Target, the epoxyqueuosine reductase QueH from an unclassified Actinomycetota bacterium (possibly a single domain): MGTLSNNKVKALKKKMLLHTCCANCVLYPVSILSPDYDITLFFYNPNIQPEYEYQKRLESVKSAASSLNISLIVPDYHPEEFNILASPFKDEPEGGKRCGICFELRLSETAKYAAKNNFDIFGTTLTVSPHKNSQIINNAGRQISGKYHIDFYIADFKKQDGFKKTMQLSGKMGIYRQNYCGCIYSIRDRILPG

Starting design, an 82-residue minibinder: NNLSNSEVRKLLSKLGIKFSEGKASKVNYDGTLVLGDPDDPNAEKVDLRDYLKEKYQKKYNLTDDDVDYFFDFAMSHYLGRI

Predicted structure:
């Protein structure tokens, strides 16, 4: 019995569709997941505005995907999909109801795509960020998993110094530094001190 | 642990977490905190997590998870967010 080829090992791995919002949050979770999963990145982030910020983040993700030799799927950019859902909650603080709706929107689209396109499981890199509540994200993922009949990878990627490790990798690679989540309503929270 | 990001920032500001007695300070990617002038080669350097435990954990009744949360927020404040 010889060693399995890389193609045979890749064919035995489950296919994961992994939602990502930025290049910064790809590197560490992929390092954890790639031994067990054949990963495709899914860059669906209608919340990221204005469009020039979206394009900056997308270009960074394209570069990271290329460097890691992993596939990347980029749905069309339709920020109105987010704006319609989010505008009733424009005055909510970051991390509140608006962010929960944002997570549901992005995870639902990831699950729908995965179910239609022969993926075995979906996941997200969102839990790397200390600004994003992993319990809210994972609860949404569980419910969406049931709705679309596709497994969801439960994780909190900030644990065991995951955010620190992520920032170290991002700094080493010179990845574009971000100063807000991408949502236009979070810029207002950043600007208003109190 | 269910605080919003805005509430966490307000809590950090209220706690006076400018780690260097009102002077400029720095957090390195390895998680070390430089106290005082970051350009001073003799500036004291401490582990940020240990510093938060020593200075704030008992004072504000923080769990270990709270300390980890504030550690990550401080890293994000000085180094950038995602």
């Amino acid at each position: 019995m010889g060693t399995l080829s890389n193609n045979k090992v890749k064919a035995l791995k489950k296919k994961m569709l992994l939602h990502t919002c930025c290049a910064n949050c790809v590197l560490y979770p992929v390092s954890i997941l790639s031994p067990d999963y054949d990963i495709t990145l899914f860059f669906y982030n209608p919340n990221i505005q204005p469009e020039y910020e979206y394009q900056k983040r997308l270009e960074s993700v394209k570069s990271a995907a290329s460097s890691l030799n992993i596939s990347l799927i980029v749905p069309d950019y339709h920020p109105e999909e987010f704006n319609i859902l989010a505008s009733p909650f424009k005055d909510e603080p970051e991390g509140g109801k608006r962010c929960g709706i944002c997570f549901e929107l992005r995870l639902s689209e990831t699950a729908k795509y995965a179910a239609k396109n022969n993926f075995d499981i979906f996941g997200t890199t969102l839990t790397v960020s200390p600004h994003k509540n992993s319990q809210i994200i994972n609860n949404a993922g569980r419910q969406i998993s049931g709705k679309y009949h596709i497994d969801f990878y439960i994780a909190d990627f900030k644990k065991q110094d995951g955010f620190k490790k992520t920032m170290q990798l991002s700094g080493k690679m010179g990845i574009y530094r971000q100063n807000y989540c991408g949502c236009i309503y979070s810029i207002r929270d950043r600007i208003l001190p109190g | 642990n269910n605080l919003s990001n805005s509430e966490v920032r307000k809590l950090l500001s209220k706690l006076g977490i400018k780690f260097s007695e009102g002077k400029a300070s720095k957090v390195n990617y390895d998680g070390t905190l430089v106290l005082g002038d970051p350009d001073d080669p003799n500036a004291e350097k401490v582990d940020l997590r240990d510093y938060l435990k020593e200075k704030y954990q008992k004072k504000y009744n923080l769990t270990d998870d709270d300390v980890d949360y504030f550690f990550d927020f401080a890293m994000s404040h000085y180094l950038g967010r995602i």

The site includes the target's Val128 to Lys132 segment, the helix bearing Phe163, Lys164 and Met167, and the loop from Arg177 to Cys181. The binder lays its third helix against this surface, while its tail reaches toward the target's Glu94, Asn24 and Cys25. All structures and binding changes here are computational predictions, not observations.

In round 1, predicted affinity after S4M/S76H stands far below that of the starting design, which remains the working design. The binder's Ser4 only grazes the target's Glu94, whereas Ser76 hydrogen-bonds to the target's His131 and rests against Phe163. The variant has no reliable bound structure. Histidine may be too large for the space at 76, though the mutations are not tested separately.

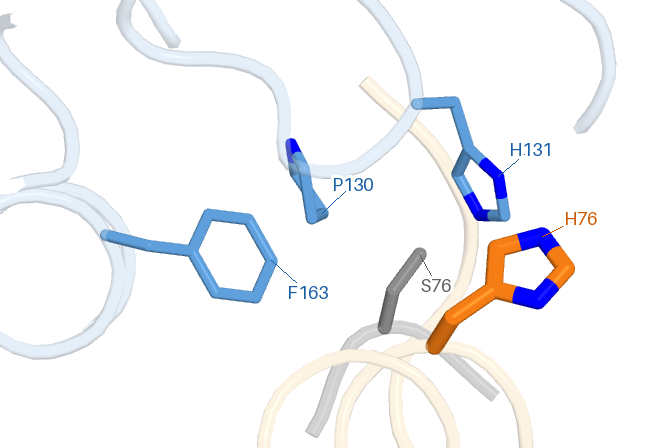
S76H beside the target's Pro130, His131 and Phe163, with the old side chain gray, the new one orange and target residues blue. The close-ups each come from a single predicted structure, whose polar contacts are dashed; only those that persist from model to model count as bonds in the text.

In round 2, K10E/L79Y gives a much worse predicted binder and is dropped. The binder's Lys10 has no lasting contact, and Leu79 lies at the fringe of the target's Met167 and Arg177. Again no dependable complex emerges, so crowding by the tyrosine ring is only a possibility.

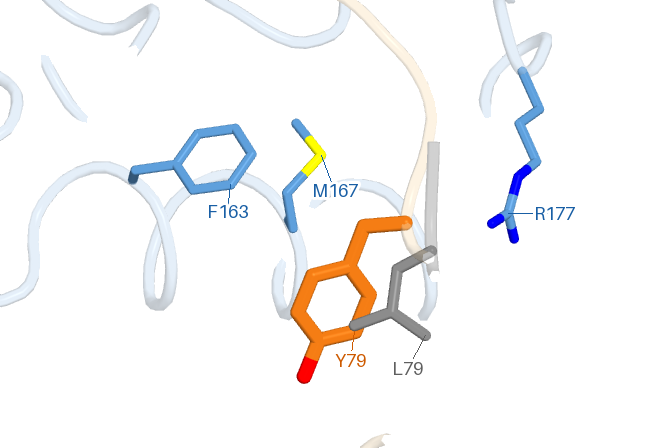
L79Y with the target's Phe163, Met167 and Arg177.

Round 3's I82L variant is expected to bind about equally, and the working design stands. Leucine keeps isoleucine's packing against the target's Asn24, Cys25, Val128 and Phe163 and its backbone hydrogen bonds to Ser129 and Lys132. Packing on Cys22 and Ser129 goes, and the binder's Arg81 leaves the target's Cys181. The pocket seems to accept either branched hydrophobic shape.

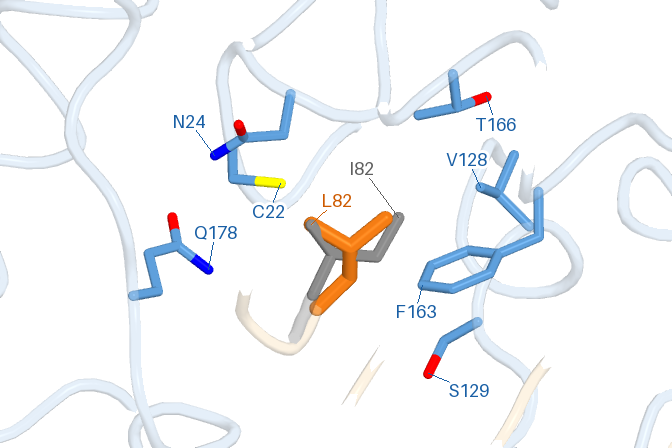
I82L among the target's Cys22, Asn24, Val128 and Phe163.

In round 4, N5A/L79T is computed to perform on par with the working design and is not kept. Alanine gives up the hydrogen bonds from the binder's Asn5 to the target's Glu94 and His131. Thr79 settles against the target's Met167, and the binder's His77 gains a backbone hydrogen bond to the target's Arg177. Either Asn5 contributes little or the gains offset its loss.

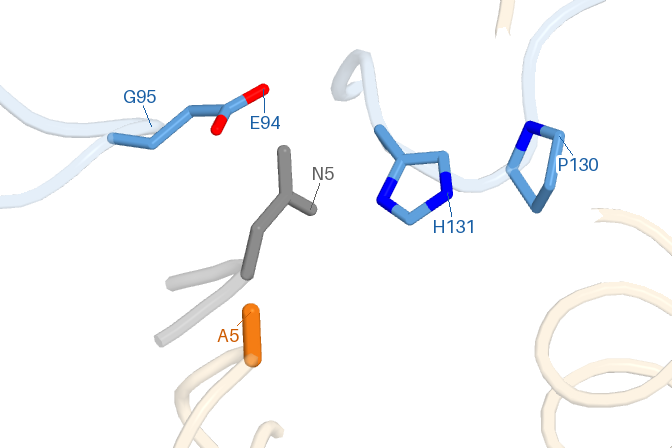
N5A near the target's Glu94 and His131.

For round 5, the model suggests that N5Q/R81H enhances recognition, and this becomes the working design. The binder's Arg81 forms a salt bridge with the target's Glu94 but also sits near the like-charged Lys132. His81 hydrogen-bonds to the target's Glu94 and His131, and keeps the packing on His131 and Asn179 to Cys181 and the backbone pairing with Gln178. The binder's Gln5 merely brushes the surface that Asn5 bonds to. A mostly neutral histidine plausibly relieves repulsion while preserving polar contacts, although neither mutation is isolated.

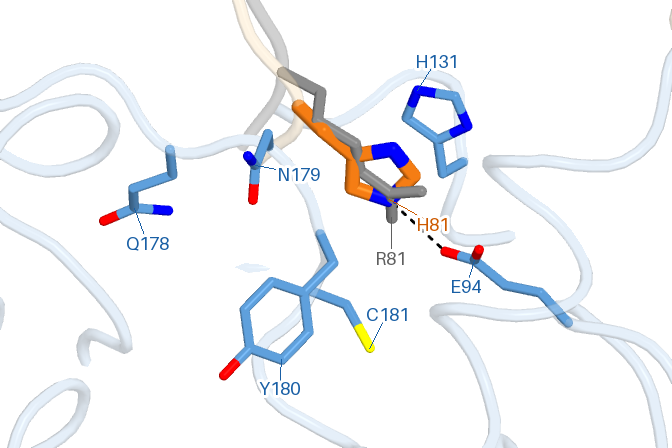
R81H with the target's Glu94, His131 and Gln178 to Cys181.

In round 6, predicted affinity after R9E/G31A falls below that of the working design, and the pair is discarded. The binder's Arg9, initially salt-bridged to the target's Glu94, has no steady partner by now, and Glu9 just skims the target's His131. Position 31 grazes the target's Lys164 either way, but the binder's Asp30 loses its backbone hydrogen bond to that lysine. Charge reversal or a stiffer backbone at 31 could be responsible.

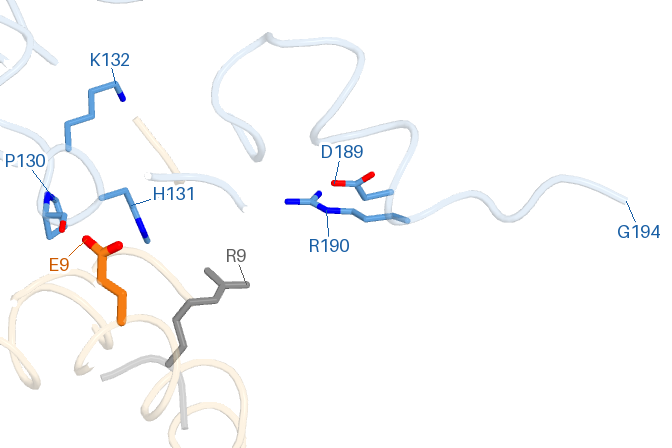
R9E with the target's His131, Lys132, Asp189 and Arg190.

In round 7, R9A/Y69P makes a worse predicted binder and is set aside. Neither residue at the binder's position 9 engages the target consistently. Tyr69 packs against the target's Pro130, and proline forfeits that contact. Lacking a backbone NH, it may also disturb the third helix.

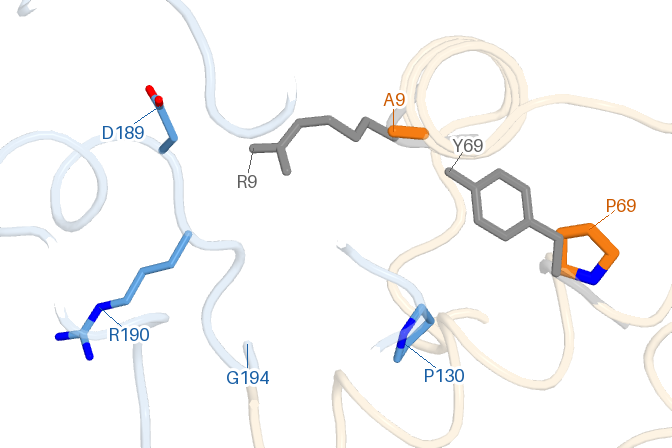
R9A/Y69P with the target's Pro130, Asp189 and Arg190.

Round 8's R9N/L79R variant is predicted to bind far worse and goes no further. In the working design, Arg9 has no regular contact, while the backbone of Leu79 hydrogen-bonds to the target's Arg177. The variant cannot be placed with confidence. A long cation beside that arginine might bring both crowding and repulsion.

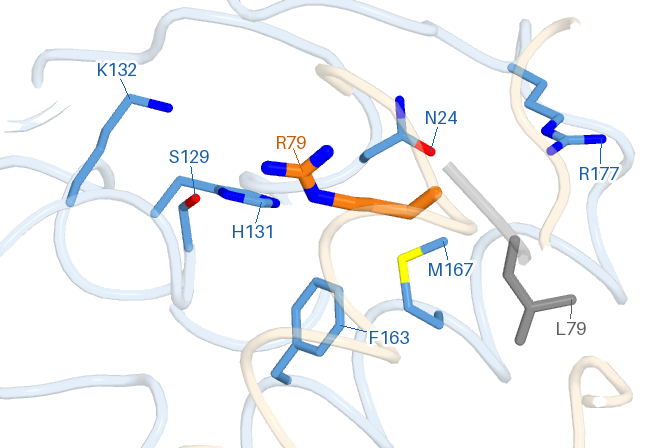
L79R, laid onto the earlier design's pose, near the target's Phe163, Met167 and Arg177.

In round 9, R9I/L79Q performs worse than the working design in the model and is rejected. The binder's Ile9 finds no stable partner, and Gln79 loses the backbone bond to the target's Arg177, only brushing it and Met167. The binder's Phe19 and His77 gain packing on the target's Ile191, apparently too little to compensate. Losing Arg9 could also contribute.

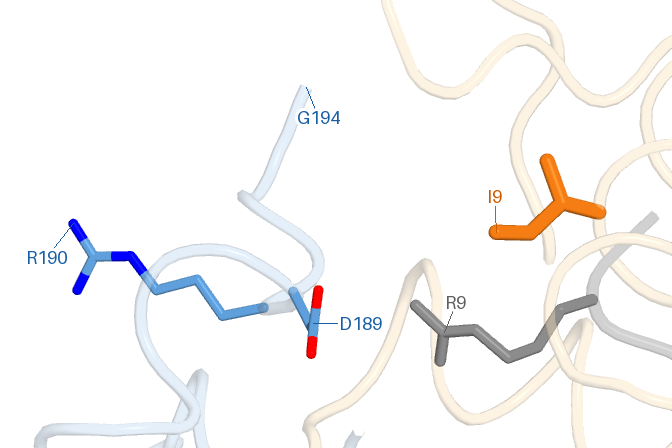
R9I with the target's Asp189, Arg190 and Gly194.

For round 10, the model suggests that F73M/I82L enhances recognition, and both mutations enter the working design. The binder's Phe73 packs on the target's His131, while the more flexible methionine covers Pro130 too. Leu82 trades packing on the target's Cys22 and Ser129 for Cys25 and Met167, keeping its backbone bonds. The binder's Leu12 and His77 also reach the target's Ile191. I82L alone is neutral in round 3, which hints at Met73, but the background has since changed and the credit remains uncertain.

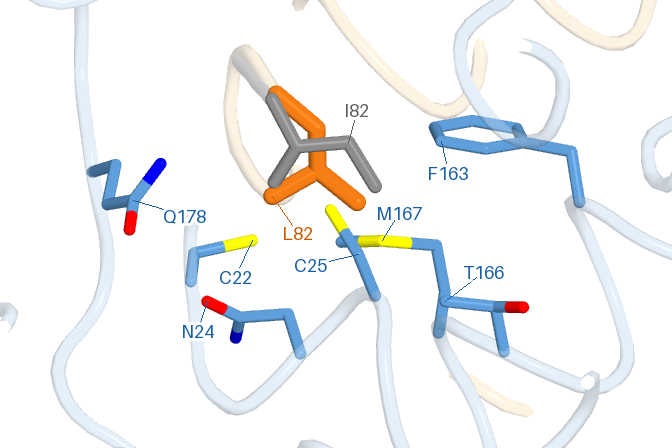
I82L with the target's Asn24, Cys25, Phe163 and Met167.

In round 11, predicted affinity after I17K stands above that of the working design, so it is carried forward. Neither residue at this position in the binder's first helix touches the target steadily. Elsewhere, the binder's Gln5 gains a hydrogen bond to the backbone of the target's Glu94, and Met75 replaces Leu82 against the target's Met167. The binder's Asp30 loses its backbone bond. Any effect is presumably indirect, and the contacts do not clearly explain it.

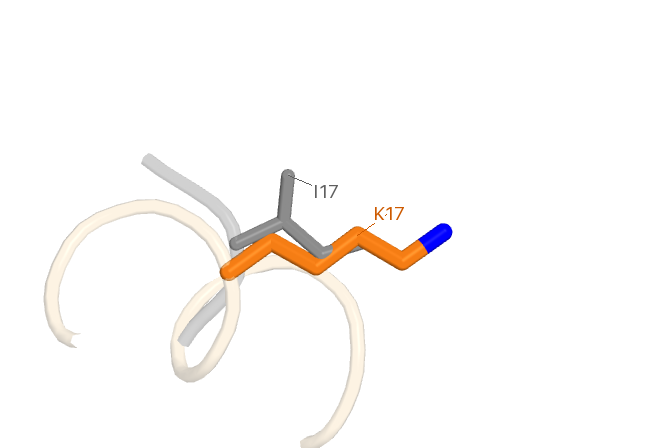
I17K, with no target residue close enough to be drawn.

In round 12, Y78R/L82M yields a far worse predicted binder and is dropped. The binder's Tyr78 packs on the target's Pro193 and makes a backbone hydrogen bond to Arg177. Arg78 loses both, barely reaching Gly194, and the binder's His77 also leaves Pro193. Met82 keeps leucine's contacts and adds the target's Thr166 and Met167. Losing the tyrosine therefore looks the likelier cause, though it is not isolated.

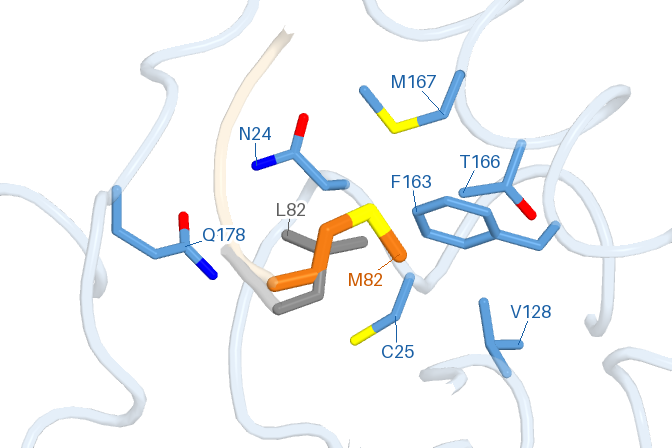
L82M with the target's Asn24, Cys25, Phe163, Thr166 and Met167.

Round 13's D30Y variant is expected to bind worse and is not adopted. The binder's Asp30 lightly touches the target's Lys164 and Gln168. Tyrosine packs on Gln168 and restores the backbone bond to Lys164, but the binder's Met75 loses the target's Met167. That lost packing, or the removal of a negative charge near a lysine, may outweigh the additions.

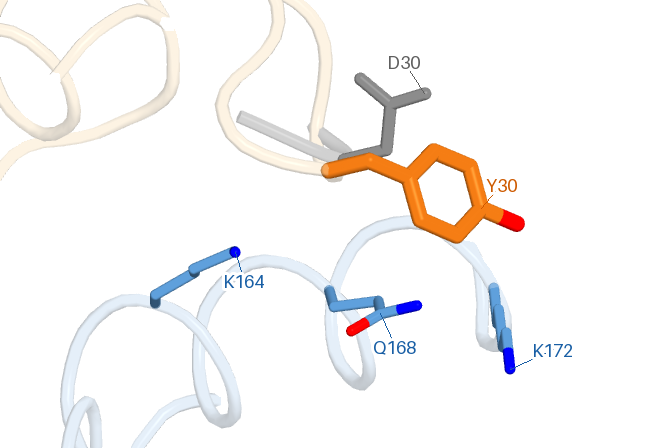
D30Y with the target's Lys164, Gln168 and Lys172.

In round 14, G16K/L79V is computed to perform worse than the working design, which stays unchanged. The binder's Gly16 grazes the target's Gly194, and lysine makes no lasting contact. Val79 keeps the backbone bond to the target's Arg177 and adds packing on Met167, while the binder's Met75 slips off the target's Lys164. The contacts give no clear answer, though valine suits helices less well than leucine does.

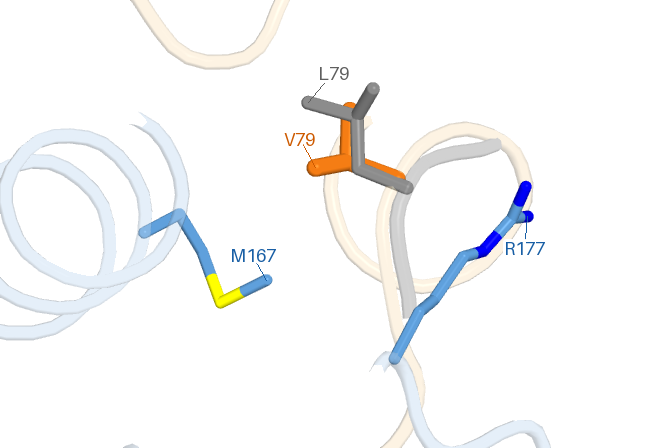
L79V with the target's Met167 and Arg177.

For round 15, the model suggests that D72F severely hinders recognition, and it is rejected. The binder's Asp72 fits against the target's Pro130 and Phe163, and phenylalanine leaves no credible complex. Despite those hydrophobic neighbours, the space may be too tight for a ring, or the acid may complement nearby target lysines.

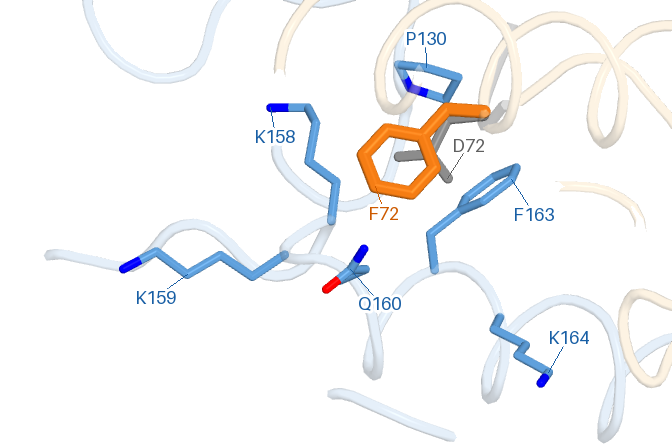
D72F with the target's Pro130, Lys158, Lys159, Phe163 and Lys164.

The best design overall is the one from round 11, carrying N5Q/I17K/F73M/R81H/I82L. It is predicted to bind far better than the start, with a confidently modelled interface.

Final design: NNLSQSEVRKLLSKLGKKFSEGKASKVNYDGTLVLGDPDDPNAEKVDLRDYLKEKYQKKYNLTDDDVDYFFDMAMSHYLGHL

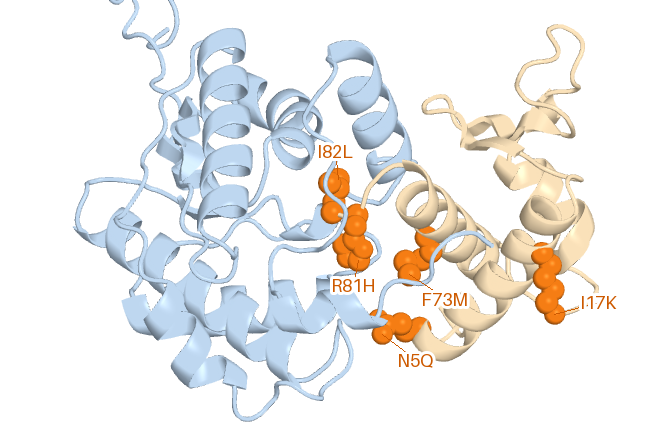
The final complex, with the target pale blue, the binder pale orange and side chains that differ from the start as orange spheres.

The predictions favor an interface carried by the binder's third helix and tail. Compact, polar Asp72 and Ser76 fit against the target's Pro130, His131 and Phe163. Flexible, hydrophobic Met73 covers the target's Pro130 and His131, and Met75 lies across Phe163, Lys164 and Met167. The binder's His77 and Tyr78 offer rings to the target's Pro193, while the backbones of Tyr78 and Leu79 hold the target's Arg177. The binder's position 81 suits a hydrogen-bonding residue without a fixed positive charge, and 82 suits leucine or isoleucine.

Away from this core, the predictions favor Lys17, Asp30 and Arg9 in the binder. Arg9 finally contacts the target's Asp189 and Ile191, and every variant replacing it fares worse, although each carries a second mutation. The clearest thing to avoid is a bulky ring at 72. Paired mutations also argue, less directly, against large residues at 76, tyrosine or arginine at 79, arginine at 78 and proline at 69. Extra contacts alone do not guarantee better predicted binding.